# Varying a minibinder against Campylobacter Cas2

The target was the CRISPR-associated endoribonuclease Cas2 from Campylobacter.

Target sequence: MKNYNYAYVFYDISDKESEAGKRRVTKVFKLCKKYFLHHQKSVFKGEITPANFIKFKSAIEKLIDKNIDVITVLRLIRKDDVDEISIGGLDFVKNEMFL

Starting minibinder, 68 residues: MRIDREALREHARAFIARARAEGFTELELEFIFGDPDPEARADIDAVTREIIAELEREHPSLRRLFRR

This is the structural model for those sequences.
Amino acid sequence: MKNYNYAYVFYDISDKESEAGKRRVTKVFKLCKKYFLHHQKSVFKGEITPANFIKFKSAIEKLIDKNIDVITVLRLIRKDDVDEISIGGLDFVKNEMFL
Amino acid sequence: MRIDREALREHARAFIARARAEGFTELELEFIFGDPDPEARADIDAVTREIIAELEREHPSLRRLFRR
């Protein structure tokens, strides 16, 4: 039984130029700050218990649009502290081949 | 519900590469959509499993990360 204790969260709200989209972006950002650390742009990360992740997931499902929004989550078992500079200093998110 | 599989796959690749660069060893991929009904939840789960399987075929070393 795996006890995932860390997550990266990315959100993409497609209509962020509309009034409804702007309101959703604000609410999603506030919710993510409640549970995670803001890393950059639409990316959050941090430690989260499985119980708190369930709460986060339930809350965000109610905020985002079922047809045009999606939240991508990578859940992890953290062995060591994550160096934030290593994440932010690597410009390979879009262009690096996966190893 | 509309699922853009290619977009989800691209996001997953980017996140997995970052996690491996940071030394995490066990991963779980999840996509969260708005207010999914039971059928949508099953579809999301199926698409997620397919994306993981595709990634593991392209990069066999990922099997160690997604085990169990």

The site lay mainly on the target's beta sheet. The binder's strand paired with the backbone of target Ile71 to Ile77, near a target helix bearing Lys57 and Glu61. The binder's first helix covered the sheet around target Phe10, Thr72 and Leu74.

All structures and binding changes were computed, not measured, and reflect a model's assessment of each variant's interface. Each trial mutated the best design so far, called the parent.

## Trial 1: Asp35Trp

Under Asp35Trp, predicted affinity fell sharply, and the parent was kept. Binder loop residue Asp35 had made a backbone hydrogen bond with target Glu61, but the variant could not be placed reliably. The bulky indole may have disfavored the loop shape behind that bond.

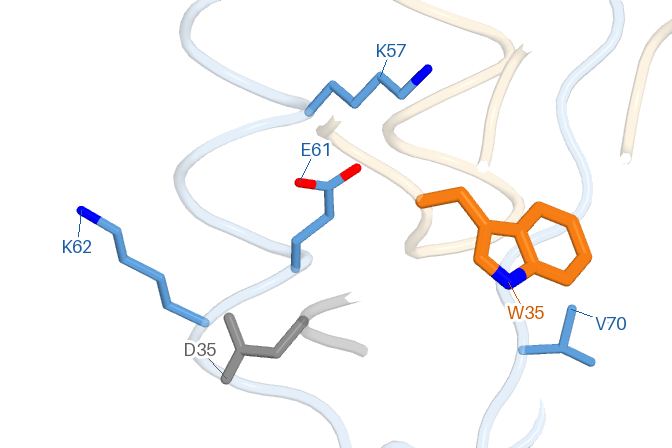
Asp35Trp overlaid on the parent's pose, with the old side chain gray, the new one orange, and target Lys57, Glu61, Lys62 and Val70 blue. In every panel, a dashed line is a polar contact in that particular model; the discussion ignores those that don't recur across predictions.

## Trial 2: Ala17Arg/Ala21Glu/Leu29Val/Leu62Phe

This variant behaved as a weaker binder in the prediction and was dropped. Binder helix positions 17 and 21 lost marginal contacts, position 62 stayed off the target, and strand position 29 still only grazed it. The pose shifted, breaking the hydrogen bond from binder Glu22 to target Tyr8, but the contacts implicated no single mutation.

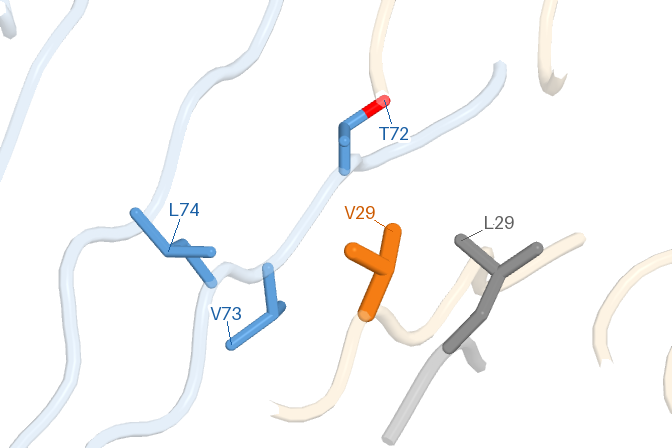
Leu29Val beside target Thr72, Val73 and Leu74.

## Trial 3: Thr25Asp/Glu30Ser/Asp35Pro/Asp45Glu

Judged against the parent, this variant's predicted hold was far looser, with no dependable placement, and it was discarded. Binder strand residue Glu30 had formed a salt bridge with target Lys57, which serine cannot supply. Proline may also have disturbed the loop's backbone bond to target Glu61.

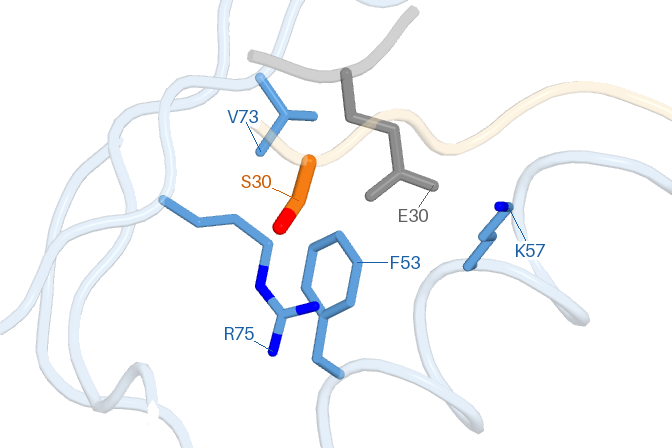
Glu30Ser overlaid on the parent's pose, near target Phe53, Lys57, Val73 and Arg75.

## Trial 4: His11Ala/Glu28Pro/Glu30Ser/Asp35Glu

With these mutations, computed affinity dropped steeply, so the parent stayed. Binder His11 had rested against target Phe10 and Thr72, and binder Glu28 had paired with the backbone of target Arg75. The variant's position was uncertain, plausibly in part because proline lacks the amide hydrogen used in strand pairing.

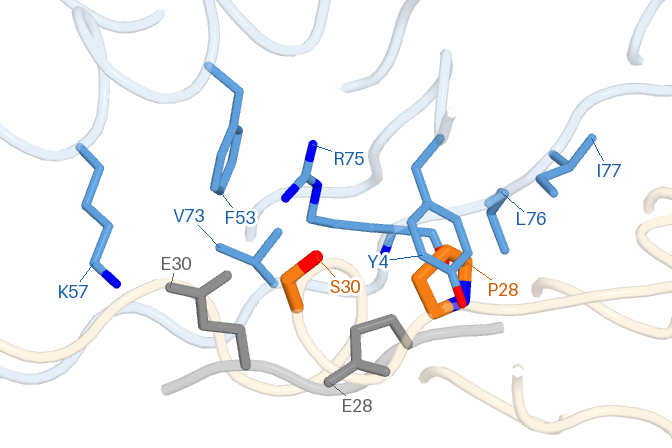
Glu30Ser and Glu28Pro overlaid on the parent's pose, near target Tyr4, Lys57, Val73 and Arg75.

## Trial 5: Ile16Val/Glu28Phe

Variant Ile16Val/Glu28Phe was modelled as an improved binder and became the parent. In the binder's first helix, Val16 settled against target Leu74, which isoleucine had only brushed. On its strand, Phe28 kept the contact with target Tyr4 and the backbone bond to target Arg75, while adding packing against that arginine. Closer packing at either position could explain the gain.

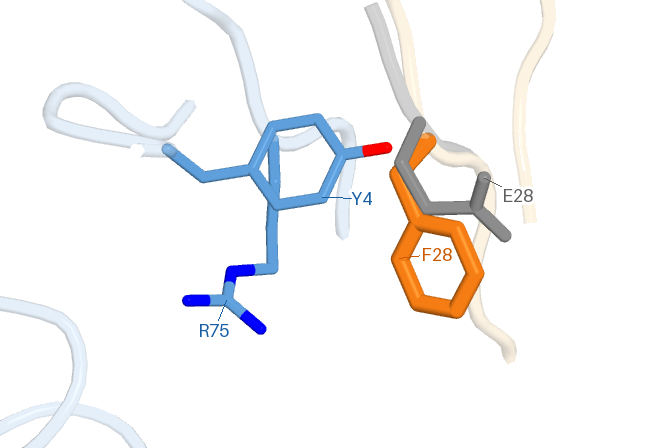
Glu28Phe beside target Tyr4 and Arg75.

## Trial 6: Glu26Asp/Glu30Arg

Relative to the parent, the predicted grip was much weaker, and the variant was rejected. Binder strand residues Glu26 and Glu30 had formed salt bridges with target Lys2 and Lys57, respectively. Shortening one acid and reversing the other's charge probably suited these lysines poorly, though no reliable complex emerged to show it.

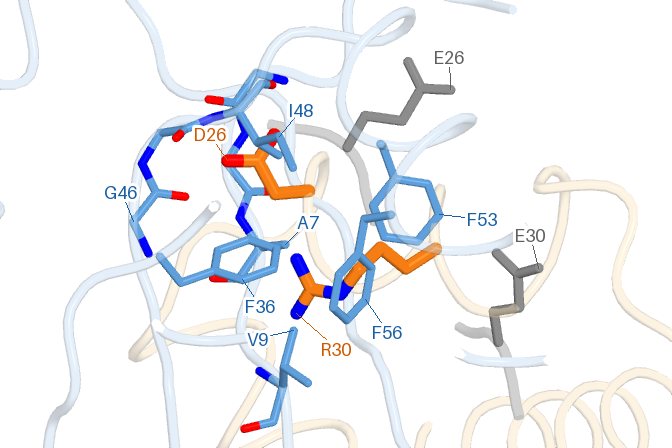
Glu26Asp/Glu30Arg overlaid on the parent's pose, with target residues including Tyr6, Phe36, Glu47 and Phe53.

## Trial 7: Phe15Leu

Under Phe15Leu, predicted affinity rose, and the mutation was carried forward. This first-helix position still met target Tyr8, Phe10, Thr72 and Leu74, but exchanged target Val9 for Val73. Binder Ala19 now reached target Tyr8, and binder Glu22 gained a salt bridge with target Lys45. The smaller hydrophobic side chain may have let the helix sit more snugly on the sheet.

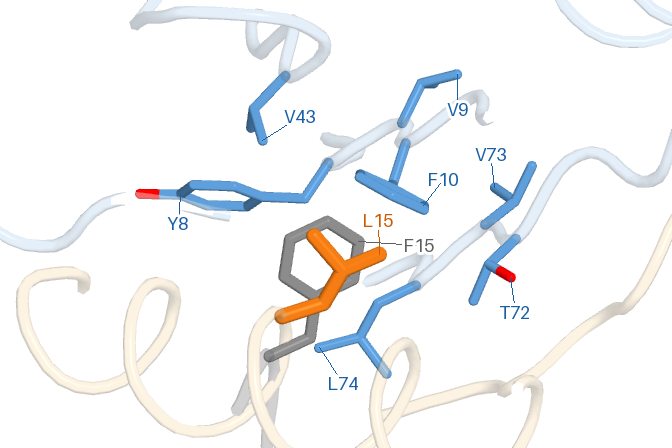
Phe15Leu among target Tyr8, Phe10, Thr72, Val73 and Leu74.

## Trial 8: Glu22His/Glu26His/Phe28Met/Phe33Asp

This variant was predicted to be a severely compromised binder, lacking a settled pose, and was set aside. Binder Glu22 had paired with target Lys45 and Arg78, and binder Glu26 with target Lys2. Largely neutral histidines would replace these acids poorly, while aspartate at binder position 33 seemed ill suited to the nonpolar target Val70.

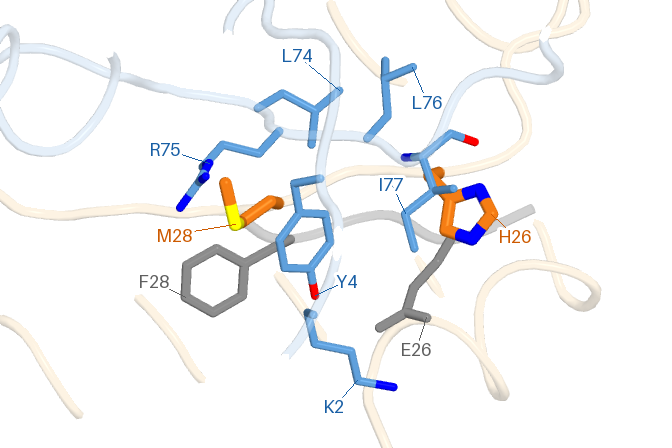
Glu26His and Phe28Met overlaid on the parent's pose, near target Lys2, Tyr4, Arg75 and Ile77.

## Trial 9: Glu26Asp/Phe28Glu/Glu30Ser/Asp43Ser

Compared with the parent, which was retained, this variant's computed hold was far looser. Binder Asp43 had made no lasting target contact, whereas the other mutations all fell on the pairing strand. Disrupted salt bridges to target Lys2 and Lys57 were a plausible cause, but the modelled complex was too uncertain to tell.

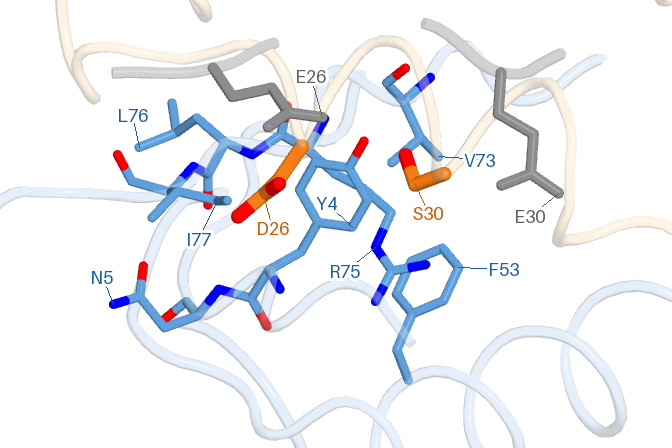
Glu30Ser and Glu26Asp overlaid on the parent's pose, near target Tyr4, Phe53, Arg75 and Ile77.

## Trial 10: His11Ser/Glu22Ile/Gly23Gln/Ile32Trp

Under these mutations, expected affinity went down greatly, and none was kept. Binder strand residue Ile32 had nestled among target Lys57, Ile60, Glu61 and Val73, where tryptophan may have been too large. The variant, which found no clear placement, also lacked the charge of binder Glu22 and the ring of binder His11.

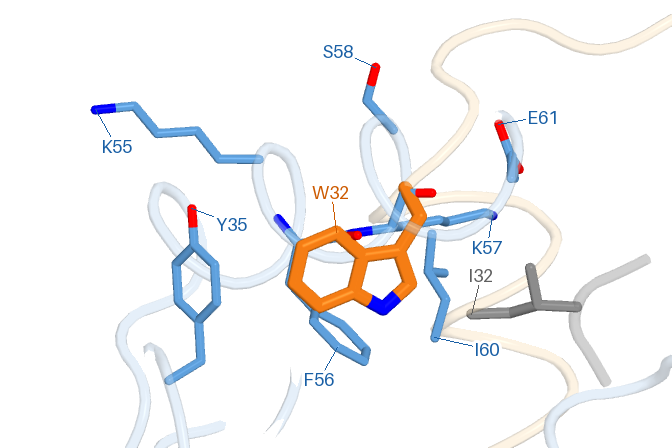
Ile32Trp overlaid on the parent's pose, near target Phe56, Lys57, Ile60 and Glu61.

## Trial 11: Leu27Phe

Variant Leu27Phe behaved in the prediction as roughly equivalent to the parent, which stayed. Either side chain at this binder strand position lay against target Leu74 and Leu76. That hydrophobic patch apparently accepted an aromatic ring without rewarding it.

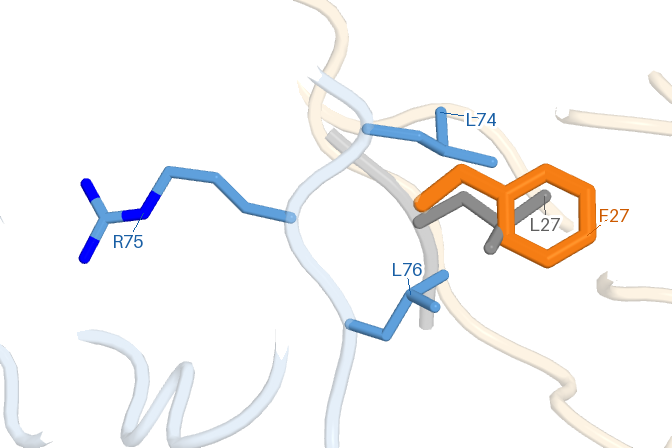
Leu27Phe beside target Leu74, Arg75 and Leu76.

## Trial 12: Ala7Lys/Val16Leu/Phe28Glu/Ala40Asp

Judged against the parent, this variant's predicted hold was firmer, and it became the new parent. Neither alanine had engaged the target steadily. Now Lys7 in the binder's first helix formed a salt bridge with target Asp12, and Asp40 in its second helix formed one with target Lys66.

Binder Leu16 maintained the contact with target Leu74. Binder Glu28 kept its backbone bond to target Arg75 but gave up the packing, and that arginine paired with binder Glu30. The added charge pairs probably helped, although no mutation was tested alone.

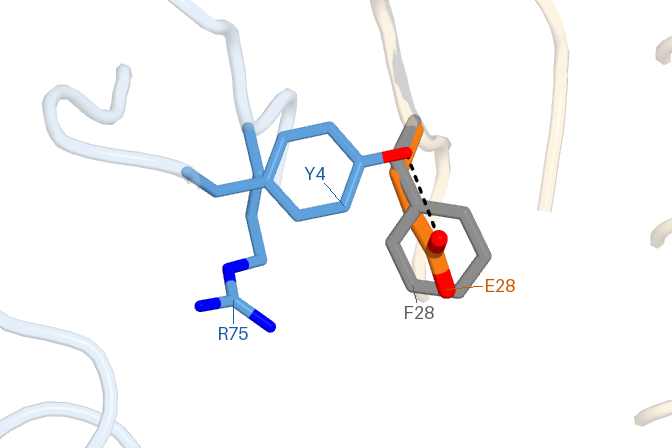
Phe28Glu beside target Tyr4 and Arg75.

## Trial 13: Leu16Val/Phe33Asn

With Leu16Val/Phe33Asn, modelled affinity fell sharply, and the parent was kept. Binder loop residue 33 traded hydrophobic contact with target Val70 for a hydrogen bond to the backbone of target Lys66. Binder Val16 still met target Leu74 and had featured in earlier parents, so losing the ring seemed the likelier cause.

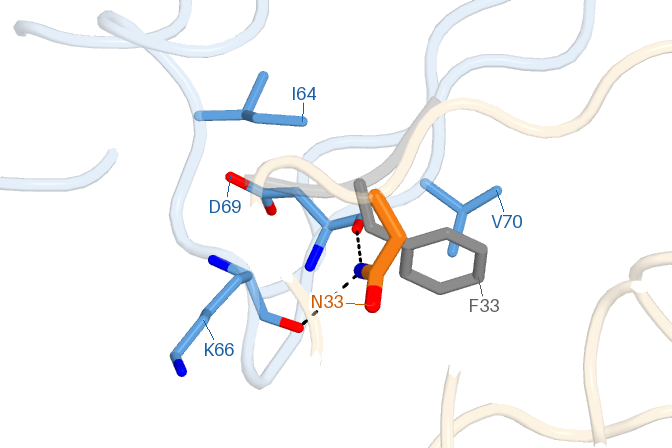
Phe33Asn near target Ile64, Lys66, Asp69 and Val70.

## Trial 14: Ala19Ile

Variant Ala19Ile was computed to be a poorer binder and was not adopted. The larger helix side chain reached target Leu74 as well as Tyr8. However, binder Arg18 lost its hydrogen bond and packing with target Tyr8, and binder Glu22 lost contact with target Tyr6. The extra bulk may have displaced these neighbors, outweighing contacts gained elsewhere.

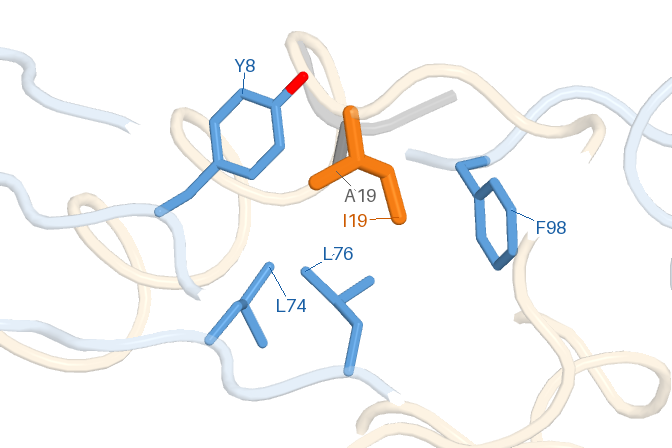
Ala19Ile, with the parent overlaid on the variant's pose, near target Tyr8, Leu74, Leu76 and Phe98.

## Trial 15: Leu8Glu/Leu15Phe/Arg18Glu/Ile32Val

Next to the parent, this variant had a much looser predicted hold and no trustworthy pose, so it was dropped. In the binder's first helix, Leu8 had touched target Val70, and Arg18 had lain against target Tyr8 and Val43. Glutamates probably suited these largely nonpolar partners poorly. The variant also undid the favorable Phe15Leu and shortened binder Ile32.

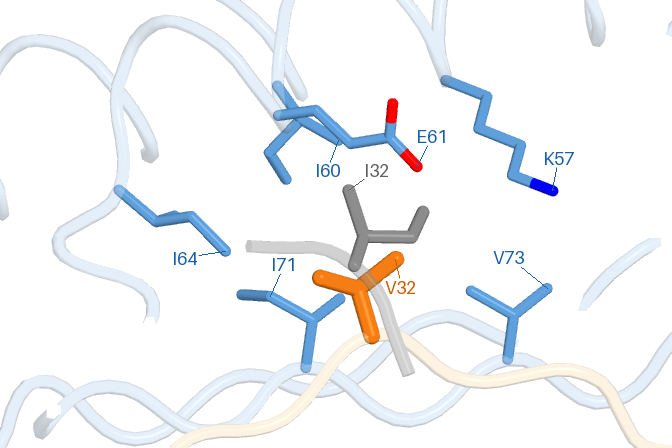
Ile32Val among target Lys57, Ile60, Glu61, Ile64, Ile71 and Val73.

## Trial 16: Leu29Trp/Ile32Ala

Under Leu29Trp/Ile32Ala, predicted affinity plunged, leaving the parent in place. On the binder's strand, Leu29 had only skimmed target Thr72 to Leu74, while Ile32 had sat between the target's helix and sheet. No convincing arrangement emerged, perhaps because tryptophan crowded the first site or alanine underfilled the second.

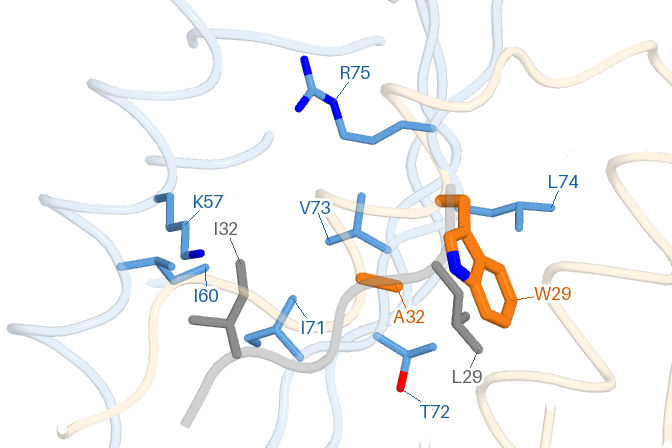
Ile32Ala and Leu29Trp overlaid on the parent's pose, near target Lys57, Ile60, Thr72, Val73 and Leu74.

## Trial 17: Arg18Met/Glu26Trp

This variant behaved as a far weaker binder in the model and was rejected. Binder Arg18 had contacted target Tyr8 and Val43, and binder Glu26 had contacted target Lys2 and Ile77. Losing the salt bridge to that lysine may have mattered, but the variant's own contacts were unresolved.

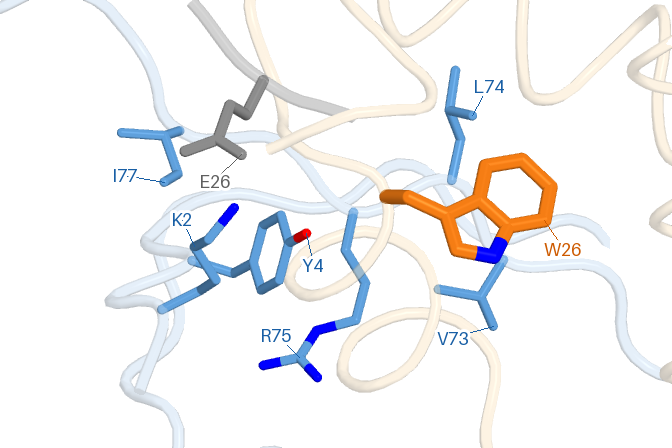
Glu26Trp overlaid on the parent's pose, near target Lys2, Tyr4, Arg75 and Ile77.

## The final design

The best design came from trial 12 and was predicted to bind far better than the start, with a confidently modelled interface. Its net mutations were Ala7Lys/Phe15Leu/Ile16Leu/Ala40Asp, since position 28 had returned to glutamate.

Final sequence: MRIDREKLREHARALLARARAEGFTELELEFIFGDPDPEDRADIDAVTREIIAELEREHPSLRRLFRR

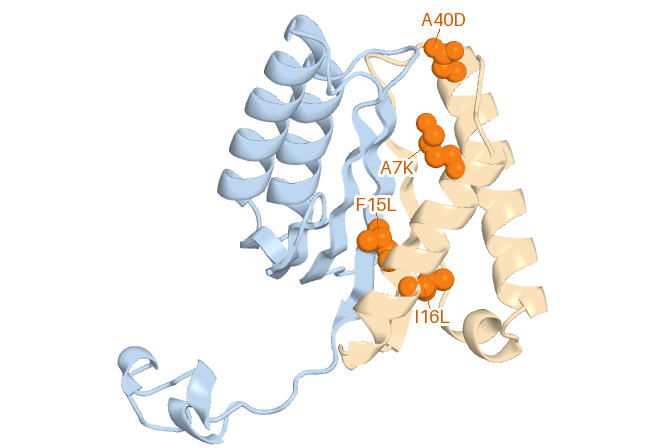
The final complex, with the target pale blue, the binder pale orange and side chains differing from the start as orange spheres.

## What this target wants from a binder

The predictions favored a binder strand paired with target Ile71 to Ile77, carrying Glu26 for target Lys2, Glu30 for target Lys57 and Arg75, and Ile32 between the target's helix and sheet. Binder position 27 accepted leucine or phenylalanine, and improved designs carried either glutamate or phenylalanine at 28.

Over the sheet, the favored binder placed leucines at 15 and 16, a small alanine at 19, and His11 and Arg18 against the target's aromatic rings. Its hydrophobic Leu8 and Phe33 covered target Val70. Around this core, binder Lys7, Glu22 and Asp40 met opposite charges.

The predictions disfavored added bulk at binder positions 19 and 35. They also went against variants that put proline in the strand, resized Ile32, made position 8 or 33 polar, or replaced Glu22, Glu26 or Glu30. Those warnings came from combined mutations, so each remained an inference.